The starting design is a helical minibinder of 77 residues, and its target is a DUF2225 domain-containing protein from Acetoanaerobium.

Target sequence: MILLYDKKYACPNCKSNFTTKKPLSSKLRVEKVESDNHKIYKGVNPYHYEINICPHCGYAFGENANKRLNIQKTEKIIQYLLNIKDFTRLAGERTHEDGLRTLKLGLYIAQLIEEPYYVKAGLSLKIAWLYREQGNIEGEMSYLNQSYDNYKKCYINEDFEAIGYKRYFMLYTLAELSRRLNYYEDAKRWYAELFAERNVPRITMNAARDLWIEFKEERKSTVHFETQKGA

Starting binder sequence: MTIEEKVKFLKDLEEDIEENGFSKEEAINVPKMMADMLEKISYTDEYAEVDTLIVEIYLMADVHIDLGEMKEEQENS

This is the structural model for those sequences.
């Protein structure tokens, strides 16, 4: 079965034309969706192909790449990439490790060229999801933190409604990330703000209430156990 | 360390790595140090700049480790 196709790009850095494998969207099979919208795929994992890598210079960029480059801030990483002579393998079929490497490089370049916070937040979250799929708790938690940091900055500093994000989506995401990070006081704040919002879809509100109740009960059980154990 | 002292330390570390790169020992130790710092700090808005620096330095180190591994894989093939 053919699950990948060749897509054409122009490198924003070196201007070379190239092709790279991308998943056929019609062939994607979602097995499960987790509470932070982590889609678990059967077969091809589209997160492995999120970031394009120029086979000529190694420059990493997403579908919505910012064409304004910060040459001074990217100079050093481009020099490191020149020490790696061949990126052509990453234009083909990718492993899970290739997915992690390319996403992290794409996020790092996005950071250097000052891509919007919502772009960096999404990339960080996908890295966390790939680490979760490996059972790597430290990696997952590190990139959930980076995603949470960028989503907070998006909420505070960006016109997220202009890019199509509803206020309830931002609050749900911040609440869910803080819950997964075990940041109780942050989660309490974000859930309170979400519950006060008008026009939140019932499905979203019910899911958030169930998650918040569960989180509170888990914390109560932990505190009671530790108090009894220390006594 | 105060928040201000943490910020200065982290900015100096980030600048040094960007200018001078990593030794193999630093590539191992810096991610561990960043992860440890995240685990031990308060997660309030007053720590926002510290948190940002920690996660950004973690990413920078992680990327440079990946690039080093990729280079070695090609030299050994």
């Amino acid at each position: 079965m053919i699950l990948l196709y060749d897509k054409k790009y122009a490198c924003p850095n070196c201007k070379s034309n190239f092709t790279t494998k991308k998943p056929l969207s019609s062939k994607l099979r979602v097995e499960k969706v987790e509470s932070d919208n982590h889609k678990i795929y059967k077969g091809v994992n589209p997160y492995h192909y999120e970031i394009n890598i120029c086979p000529h210079c190694g420059y990493a960029f997403g579908e919505n790449a910012n064409k304004r480059l910060n040459i001074q801030k990217t100079e050093k990483i481009i020099q490191y990439l020149l020490n790696i002579k061949d990126f052509t393998r990453l234009a083909g079929e990718r492993t899970h490790e290739d997915g992690l490497r390319t996403l992290k490089l794409g996020l790092y370049i996005a950071q250097l060229i000052e891509e919007p916070y919502y772009v960096k937040a999404g990339l960080s979250l996908k890295i966390a999801w790939l680490y979760r799929e490996q059972g790597n708790i430290e990696g997952e938690m590190s990139y959930l933190n980076q995603s949470y940091d960028n989503y907070k900055k998006c909420y505070i500093n960006e016109d997220f409604e202009a890019i199509g994000y509803k206020r309830y989506f931002m609050l749900y995401t911040l609440a869910e990330l803080s819950r997964r990070l075990n940041y109780y006081e942050d989660a309490k704040r974000w859930y309170a703000e979400l519950f006060a919002e008008r026009n939140v879809p019932r499905i979203t509100m019910n899911a958030a209430r169930d998650l918040w109740i569960e989180f509170k009960e888990e914390r109560k059980s932990t505190v009671h156990f530790e108090t009894q154990k220390g006594a | 360390m105060t928040i201000e002292e943490k910020v200065k330390f982290l900015k100096d570390l980030e600048e040094d790595i960007e200018e001078n790169g990593f030794s193999k020992e630093e590539a191992i130790n810096v991610p561990k140090m960043m992860a440890d710092m995240l685990e031990k700090i308060s997660y309030t808005d007053e720590y926002a700049e510290v948190d940002t620096l920690i996660v950004e330095i973690y990413l920078m180190a992680d990327v440079h480790i990946d690039l080093g591994e990729m280079k070695e894989e090609q030299e050994n093939s």

All structures and outcomes described here are computed predictions, untested by experiment.

The binder lays its third helix across a largely helical target surface. Midway along it, Leu59 and Val63 rest against the target's Lys104 and Tyr108, while Asp62 and Asp66 form salt bridges with that lysine. The early turns of the helix meet the target around Asn145 and Asp149, and the later turns around Ile84 and Arg101. Each variant makes one change to the template, the best design so far, which is initially the starting design.

## Variant 1: M70Y

In the M70Y variant, the binder's predicted hold on the target is far weaker. Met70, late in helix 3, lies against the target's Phe87 and Arg101, whereas tyrosine finds no lasting partner. The binder shifts, gaining contacts with the target's Gln111 but losing others, including the hydrogen bond from its Thr52 to the target's Asp149. A rigid ring probably cannot fit where flexible methionine does.

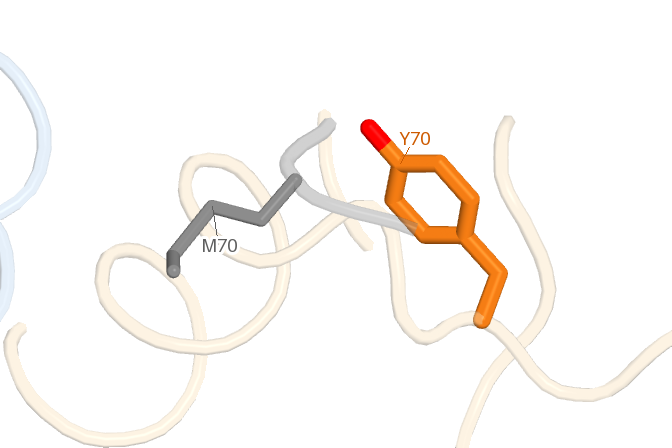
M70Y, with the old binder laid onto the new pose, the old side chain gray and the new one orange; target residues, blue in other close-ups, are too distant to appear. Each close-up shows one of several predicted models, with close polar atoms joined by dashes; some don't hold up in repeat predictions, and the text doesn't count them.

## Variant 2: V55M

The V55M variant is predicted to bind about as well as the template. Val55, in helix 3, touches the target's Asn145 and Gln146. Methionine keeps both, reaches Asp149 and adds a backbone hydrogen bond to Gln146. This polar patch seems to accommodate a longer nonpolar side chain without rewarding it.

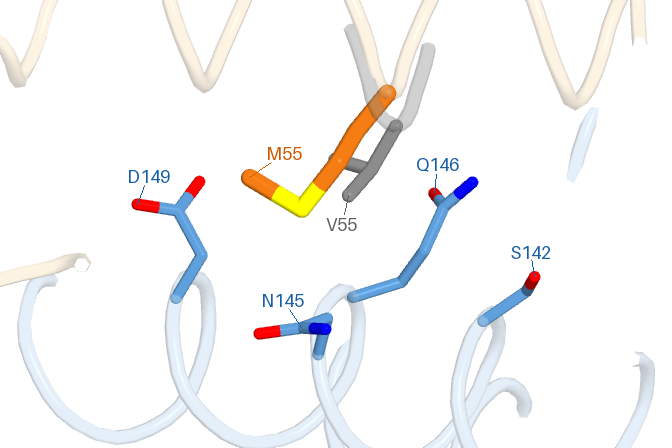
V55M beside the target's Ser142, Asn145, Gln146 and Asp149.

## Variant 3: K71A

In the K71A variant, modelled recognition of the target roughly equals that of the template. Lys71, in helix 3, only grazes the target's Asn83 and Ile84, so its long side chain probably contributes little. Alanine settles against Asn83, and the binder's Met70 loses touch with the target's Phe87 at no evident cost.

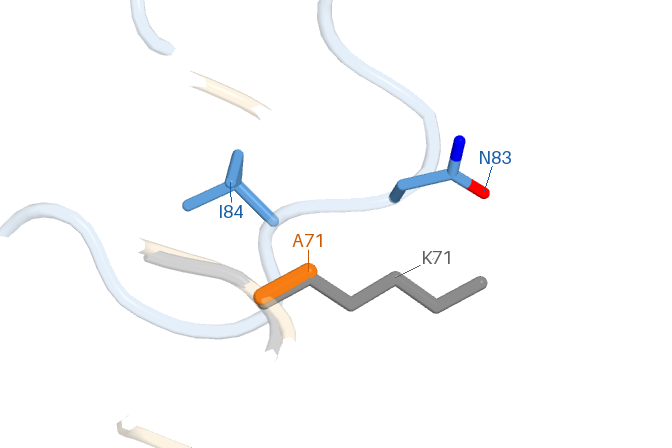
K71A with the target's Asn83 and Ile84.

## Variant 4: N29A

Given N29A, binding is expected to be essentially unaltered. Neither asparagine nor alanine at this helix 2 position makes sustained contact with the target, so removing the amide appears to take nothing from the interface.

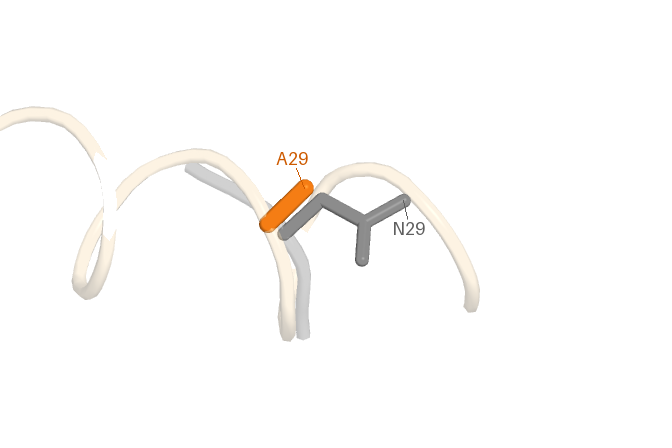
N29A, with no target residue near enough to be drawn.

## Variant 5: D45E

In the model, D45E appears to leave the binder no better or worse at binding. Asp45, at the beginning of helix 3, forms a salt bridge with the target's Arg189. The longer glutamate keeps the charge but has no regular partner, suggesting that this bridge is dispensable.

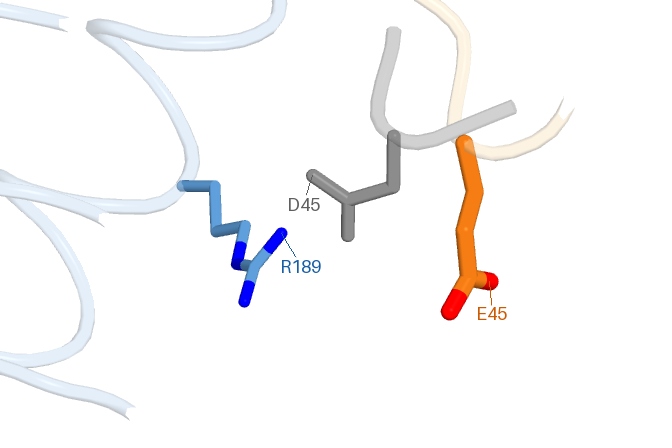
D45E with the target's Arg189.

## Variant 6: L59K

With L59K, predicted affinity for the target falls sharply. Leu59, in the middle of helix 3, nestles among the target's Lys104, Leu107, Tyr108 and Tyr143. With lysine there, the binder cannot be placed reliably. The likely cause is the cost of burying a positive charge in a largely nonpolar site beside another lysine.

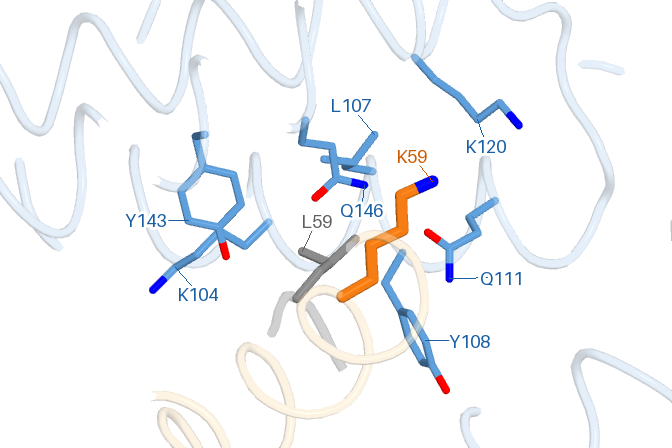
L59K laid onto the earlier pose, among target residues including Lys104, Leu107, Tyr108 and Tyr143.

## Variant 7: D45I

In the D45I variant, the computed hold on the target is much weaker. Isoleucine loses the bridge to the target's Arg189, but so does the tolerated glutamate, so that loss is an insufficient explanation. Here the binder's Leu38, Tyr43 and Thr52 also part from the target's Asn145, Tyr183 and Asp149, respectively. Acidic residues suit the start of a helix, and a branched hydrophobic one may unsettle this region.

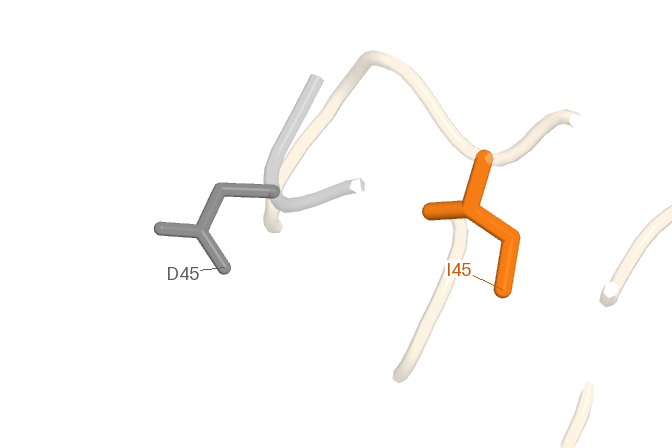
D45I, with the old binder laid onto the new pose and no target residue within drawing range.

## Variant 8: V63R

The V63R variant is predicted to be a far weaker binder than the template. Val63, one helical turn beyond Leu59, fits against the target's Lys104, Leu105 and Tyr108. Arginine yields no trustworthy arrangement of the complex, probably because it brings both bulk and positive charge into a snug site beside Lys104.

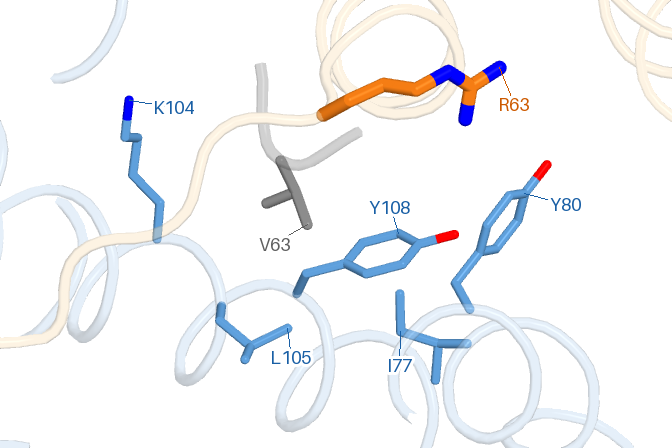
V63R laid onto the earlier pose, with the target's Ile77, Tyr80, Lys104, Leu105 and Tyr108.

## Variant 9: L67K

In the L67K variant, predicted recognition of the target is much poorer than in the template. Leu67 continues the nonpolar face of helix 3, covering the target's Tyr80, Leu81 and Ile84. Lysine leaves the binder's position uncertain, presumably because this hydrophobic patch offers little to compensate a charge stripped of water.

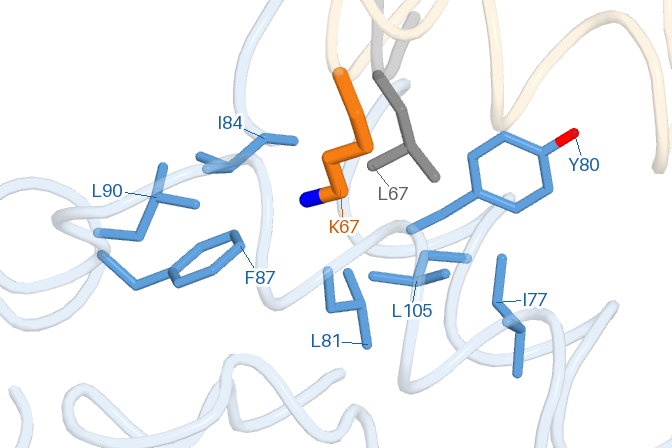
L67K laid onto the earlier pose, with target residues including Tyr80, Leu81, Ile84 and Phe87.

## Variant 10: K71T

Given K71T, the model expects binding to stay much the same. Where lysine brushes the target's Asn83 and Ile84, threonine brushes Tyr80 and Ile84, and the binder's Gln74 stops resting on the target's Asp86. As with alanine, the result suggests that position 71 is peripheral.

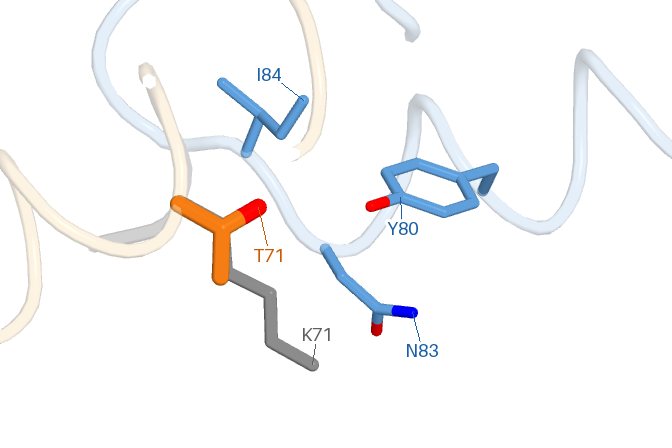
K71T near the target's Tyr80, Asn83 and Ile84.

## Variant 11: E19D

In the model, E19D leaves binding about where it stands. Glu19, in helix 1, pairs with the target's Lys76, and aspartate preserves the salt bridge. Either length of acidic side chain appears to serve.

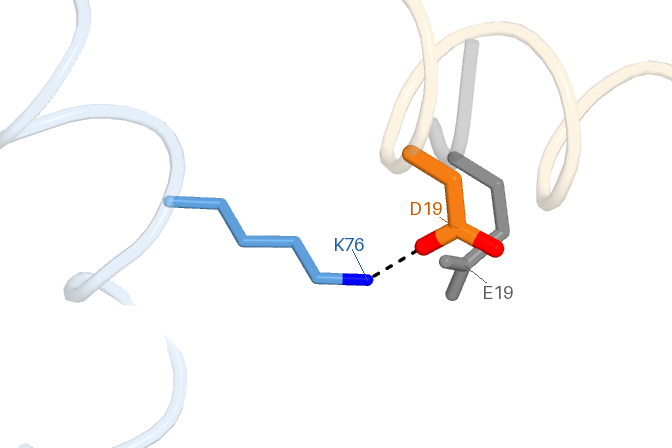
E19D with the target's Lys76.

## Variant 12: D66N

With D66N, affinity is expected to drop steeply. Asp66, in helix 3, lies against the target's Arg101 and bridges to Lys104, though it is also near the like-charged Glu97. Asparagine gives no dependable placement of the binder. Since the two side chains are similar in size, the negative charge beside two basic residues is probably what matters.

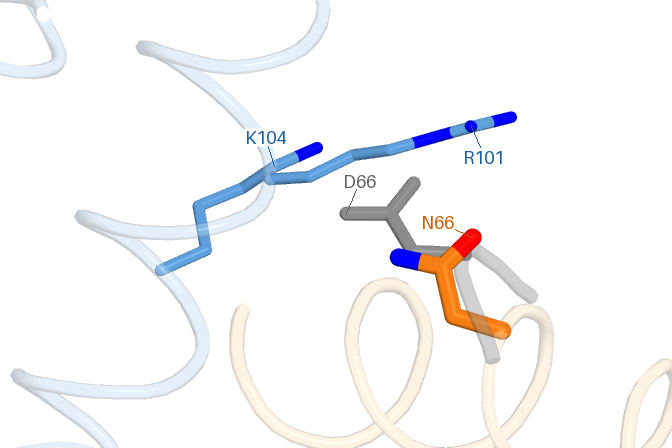
D66N laid onto the earlier pose, with the target's Arg101 and Lys104.

## Variant 13: L59W

In the L59W variant, the binder's modelled hold is far weaker. Leucine's fit among the target's Lys104, Leu107, Tyr108 and Tyr143 gives way to a complex with no well-defined arrangement. Tryptophan is hydrophobic but much larger, so, taken with the lysine result, this site appears selective for both size and nonpolar character.

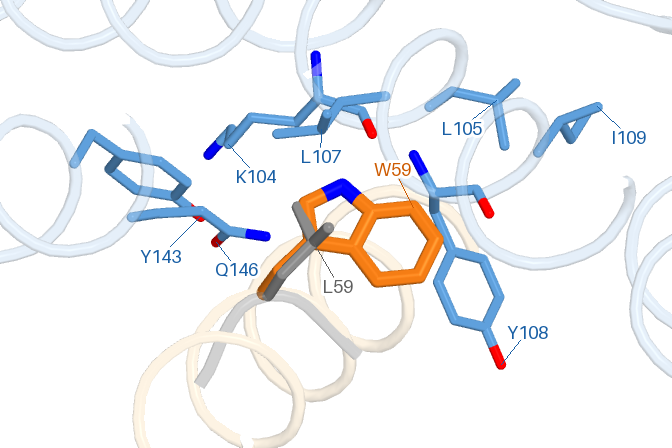
L59W laid onto the earlier pose, among target residues including Lys104, Leu107, Tyr108 and Tyr143.

## Variant 14: D51F

The D51F variant is predicted to be a stronger binder than the template. Asp51, early in helix 3, has no persistent target contact, whereas phenylalanine lies against the target's Asn145 and Asp149. The binder's Leu59 also gains contact with the target's Gln146, while its His64 leaves Tyr108. The ring probably helps by covering more surface, and removing a negative charge near Asp149 may contribute. This variant becomes the template.

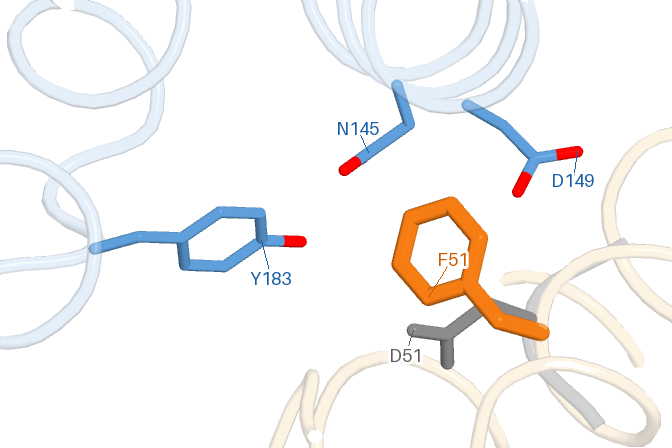
D51F with the target's Asn145, Asp149 and Tyr183.

## Variant 15: E18D

In the E18D variant, computed recognition is about equal to that of the new template. Glu18, in helix 1, scarcely reaches the target's Lys76, while aspartate forms a salt bridge with it. The binder's Ala35 and Tyr58 gain contacts with the target's Glu138, and its Leu59 loses Gln146. Added contacts evidently need not bring a net benefit, and the change is not kept.

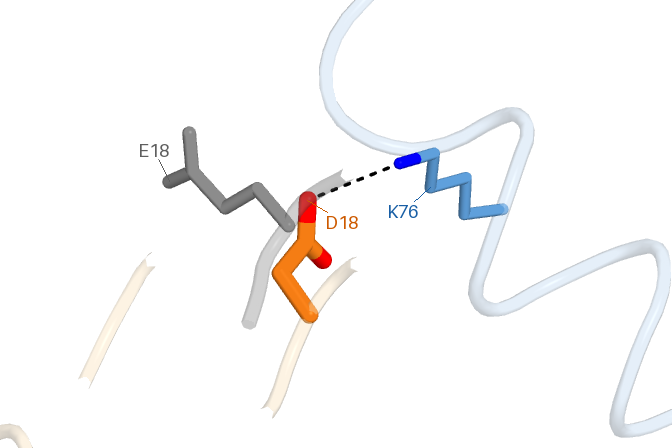
E18D with the target's Lys76.

## Variant 16: P31K

Given P31K, the model expects improved binding. Neither residue at this helix 2 position steadily touches the target, so direct contacts do not explain the gain. Elsewhere, the binder's Tyr43 switches its hydrogen bond from the target's Asp149 to Lys152 and meets Asp186. The binder's Glu19 gains a backbone hydrogen bond to the target's Lys76, and its Asp62 loses a hydrogen bond to Tyr131. Proline disrupts helical hydrogen bonding, so replacing it may let helix 2 settle better. P31K joins D51F in the template.

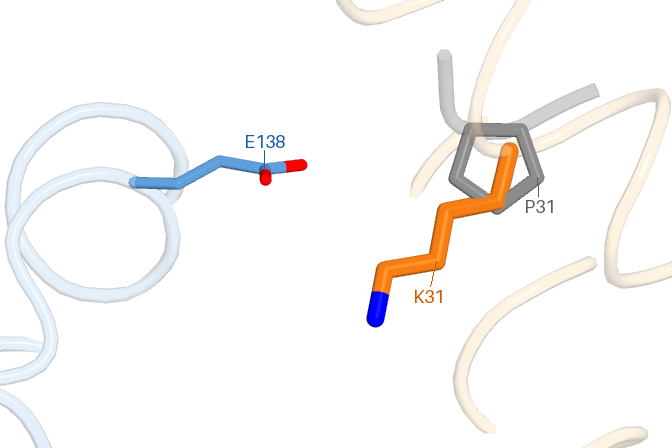
P31K with the target's Glu138.

## Variant 17: L38A

In the model, L38A appears to make the binder neither better nor worse at binding. Leu38, in helix 2, touches the target's Asn145, which alanine does not reach. The binder's Tyr43 also loses its hydrogen bond to the target's Lys152 and its contact with Asp186, and its Phe51 parts from Tyr183. These outlying contacts seem to carry little weight.

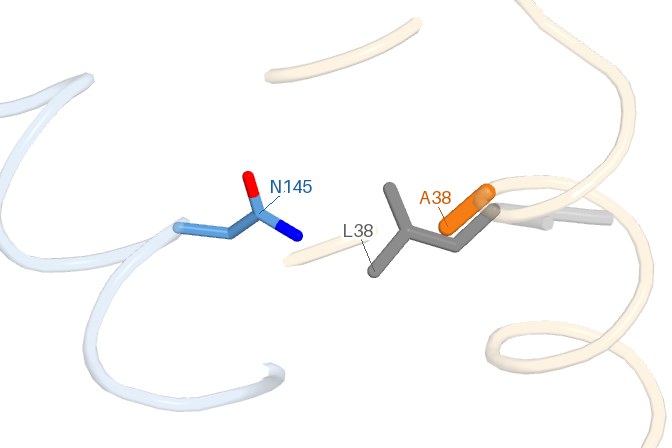
L38A with the target's Asn145.

## Variant 18: K31N

With K31N, predicted affinity stays about level. Asparagine, like lysine, makes no lasting target contact, although the binder's Phe51 loses touch with the target's Tyr183. This suggests that the earlier gain at position 31 owes more to removing proline than to adding charge. The template keeps Lys31.

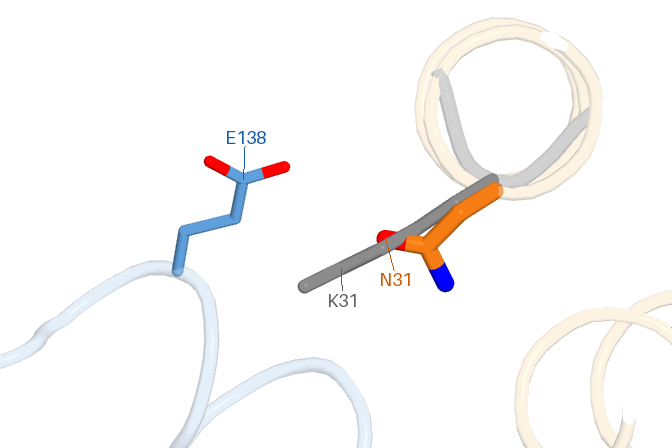
K31N with the target's Glu138.

## The final design and the target's preferences

The best design overall carries D51F and P31K, and is predicted to bind far better than the start, with a confidently modelled interface.

Final binder sequence: MTIEEKVKFLKDLEEDIEENGFSKEEAINVKKMMADMLEKISYTDEYAEVFTLIVEIYLMADVHIDLGEMKEEQENS

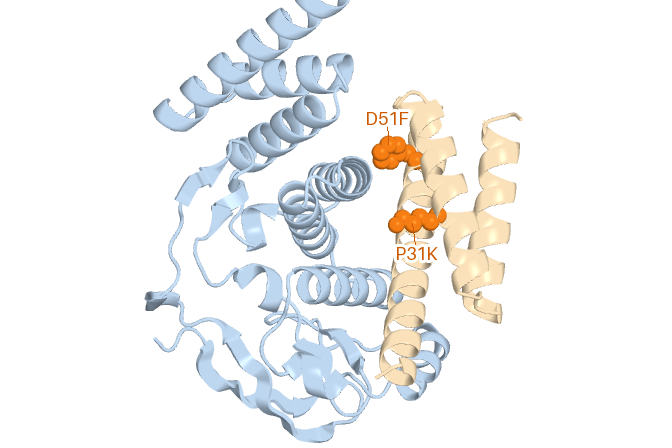
The whole final complex, with the target pale blue, the binder pale orange and the side chains changed by P31K and D51F as orange spheres.

The predictions favor a binder whose third helix presents a stripe of moderately sized nonpolar side chains: Leu59 and Val63 against the target's Lys104 and Tyr108, Leu67 on the patch around Tyr80, and flexible Met70 by Phe87 and Arg101. Alongside this stripe, they favor a negative charge at binder position 66, paired with the target's Lys104. They also favor phenylalanine at binder position 51, an acidic residue at 45, and lysine or asparagine over proline at 31.

The changes to avoid, on these predictions, are positive charge at binder positions 59, 63 and 67, large aromatic rings at 59 and 70, a neutral amide at 66, and isoleucine at 45. Binder positions 18, 19, 29, 38, 55 and 71 tolerate the substitutions tried, with little effect on predicted binding.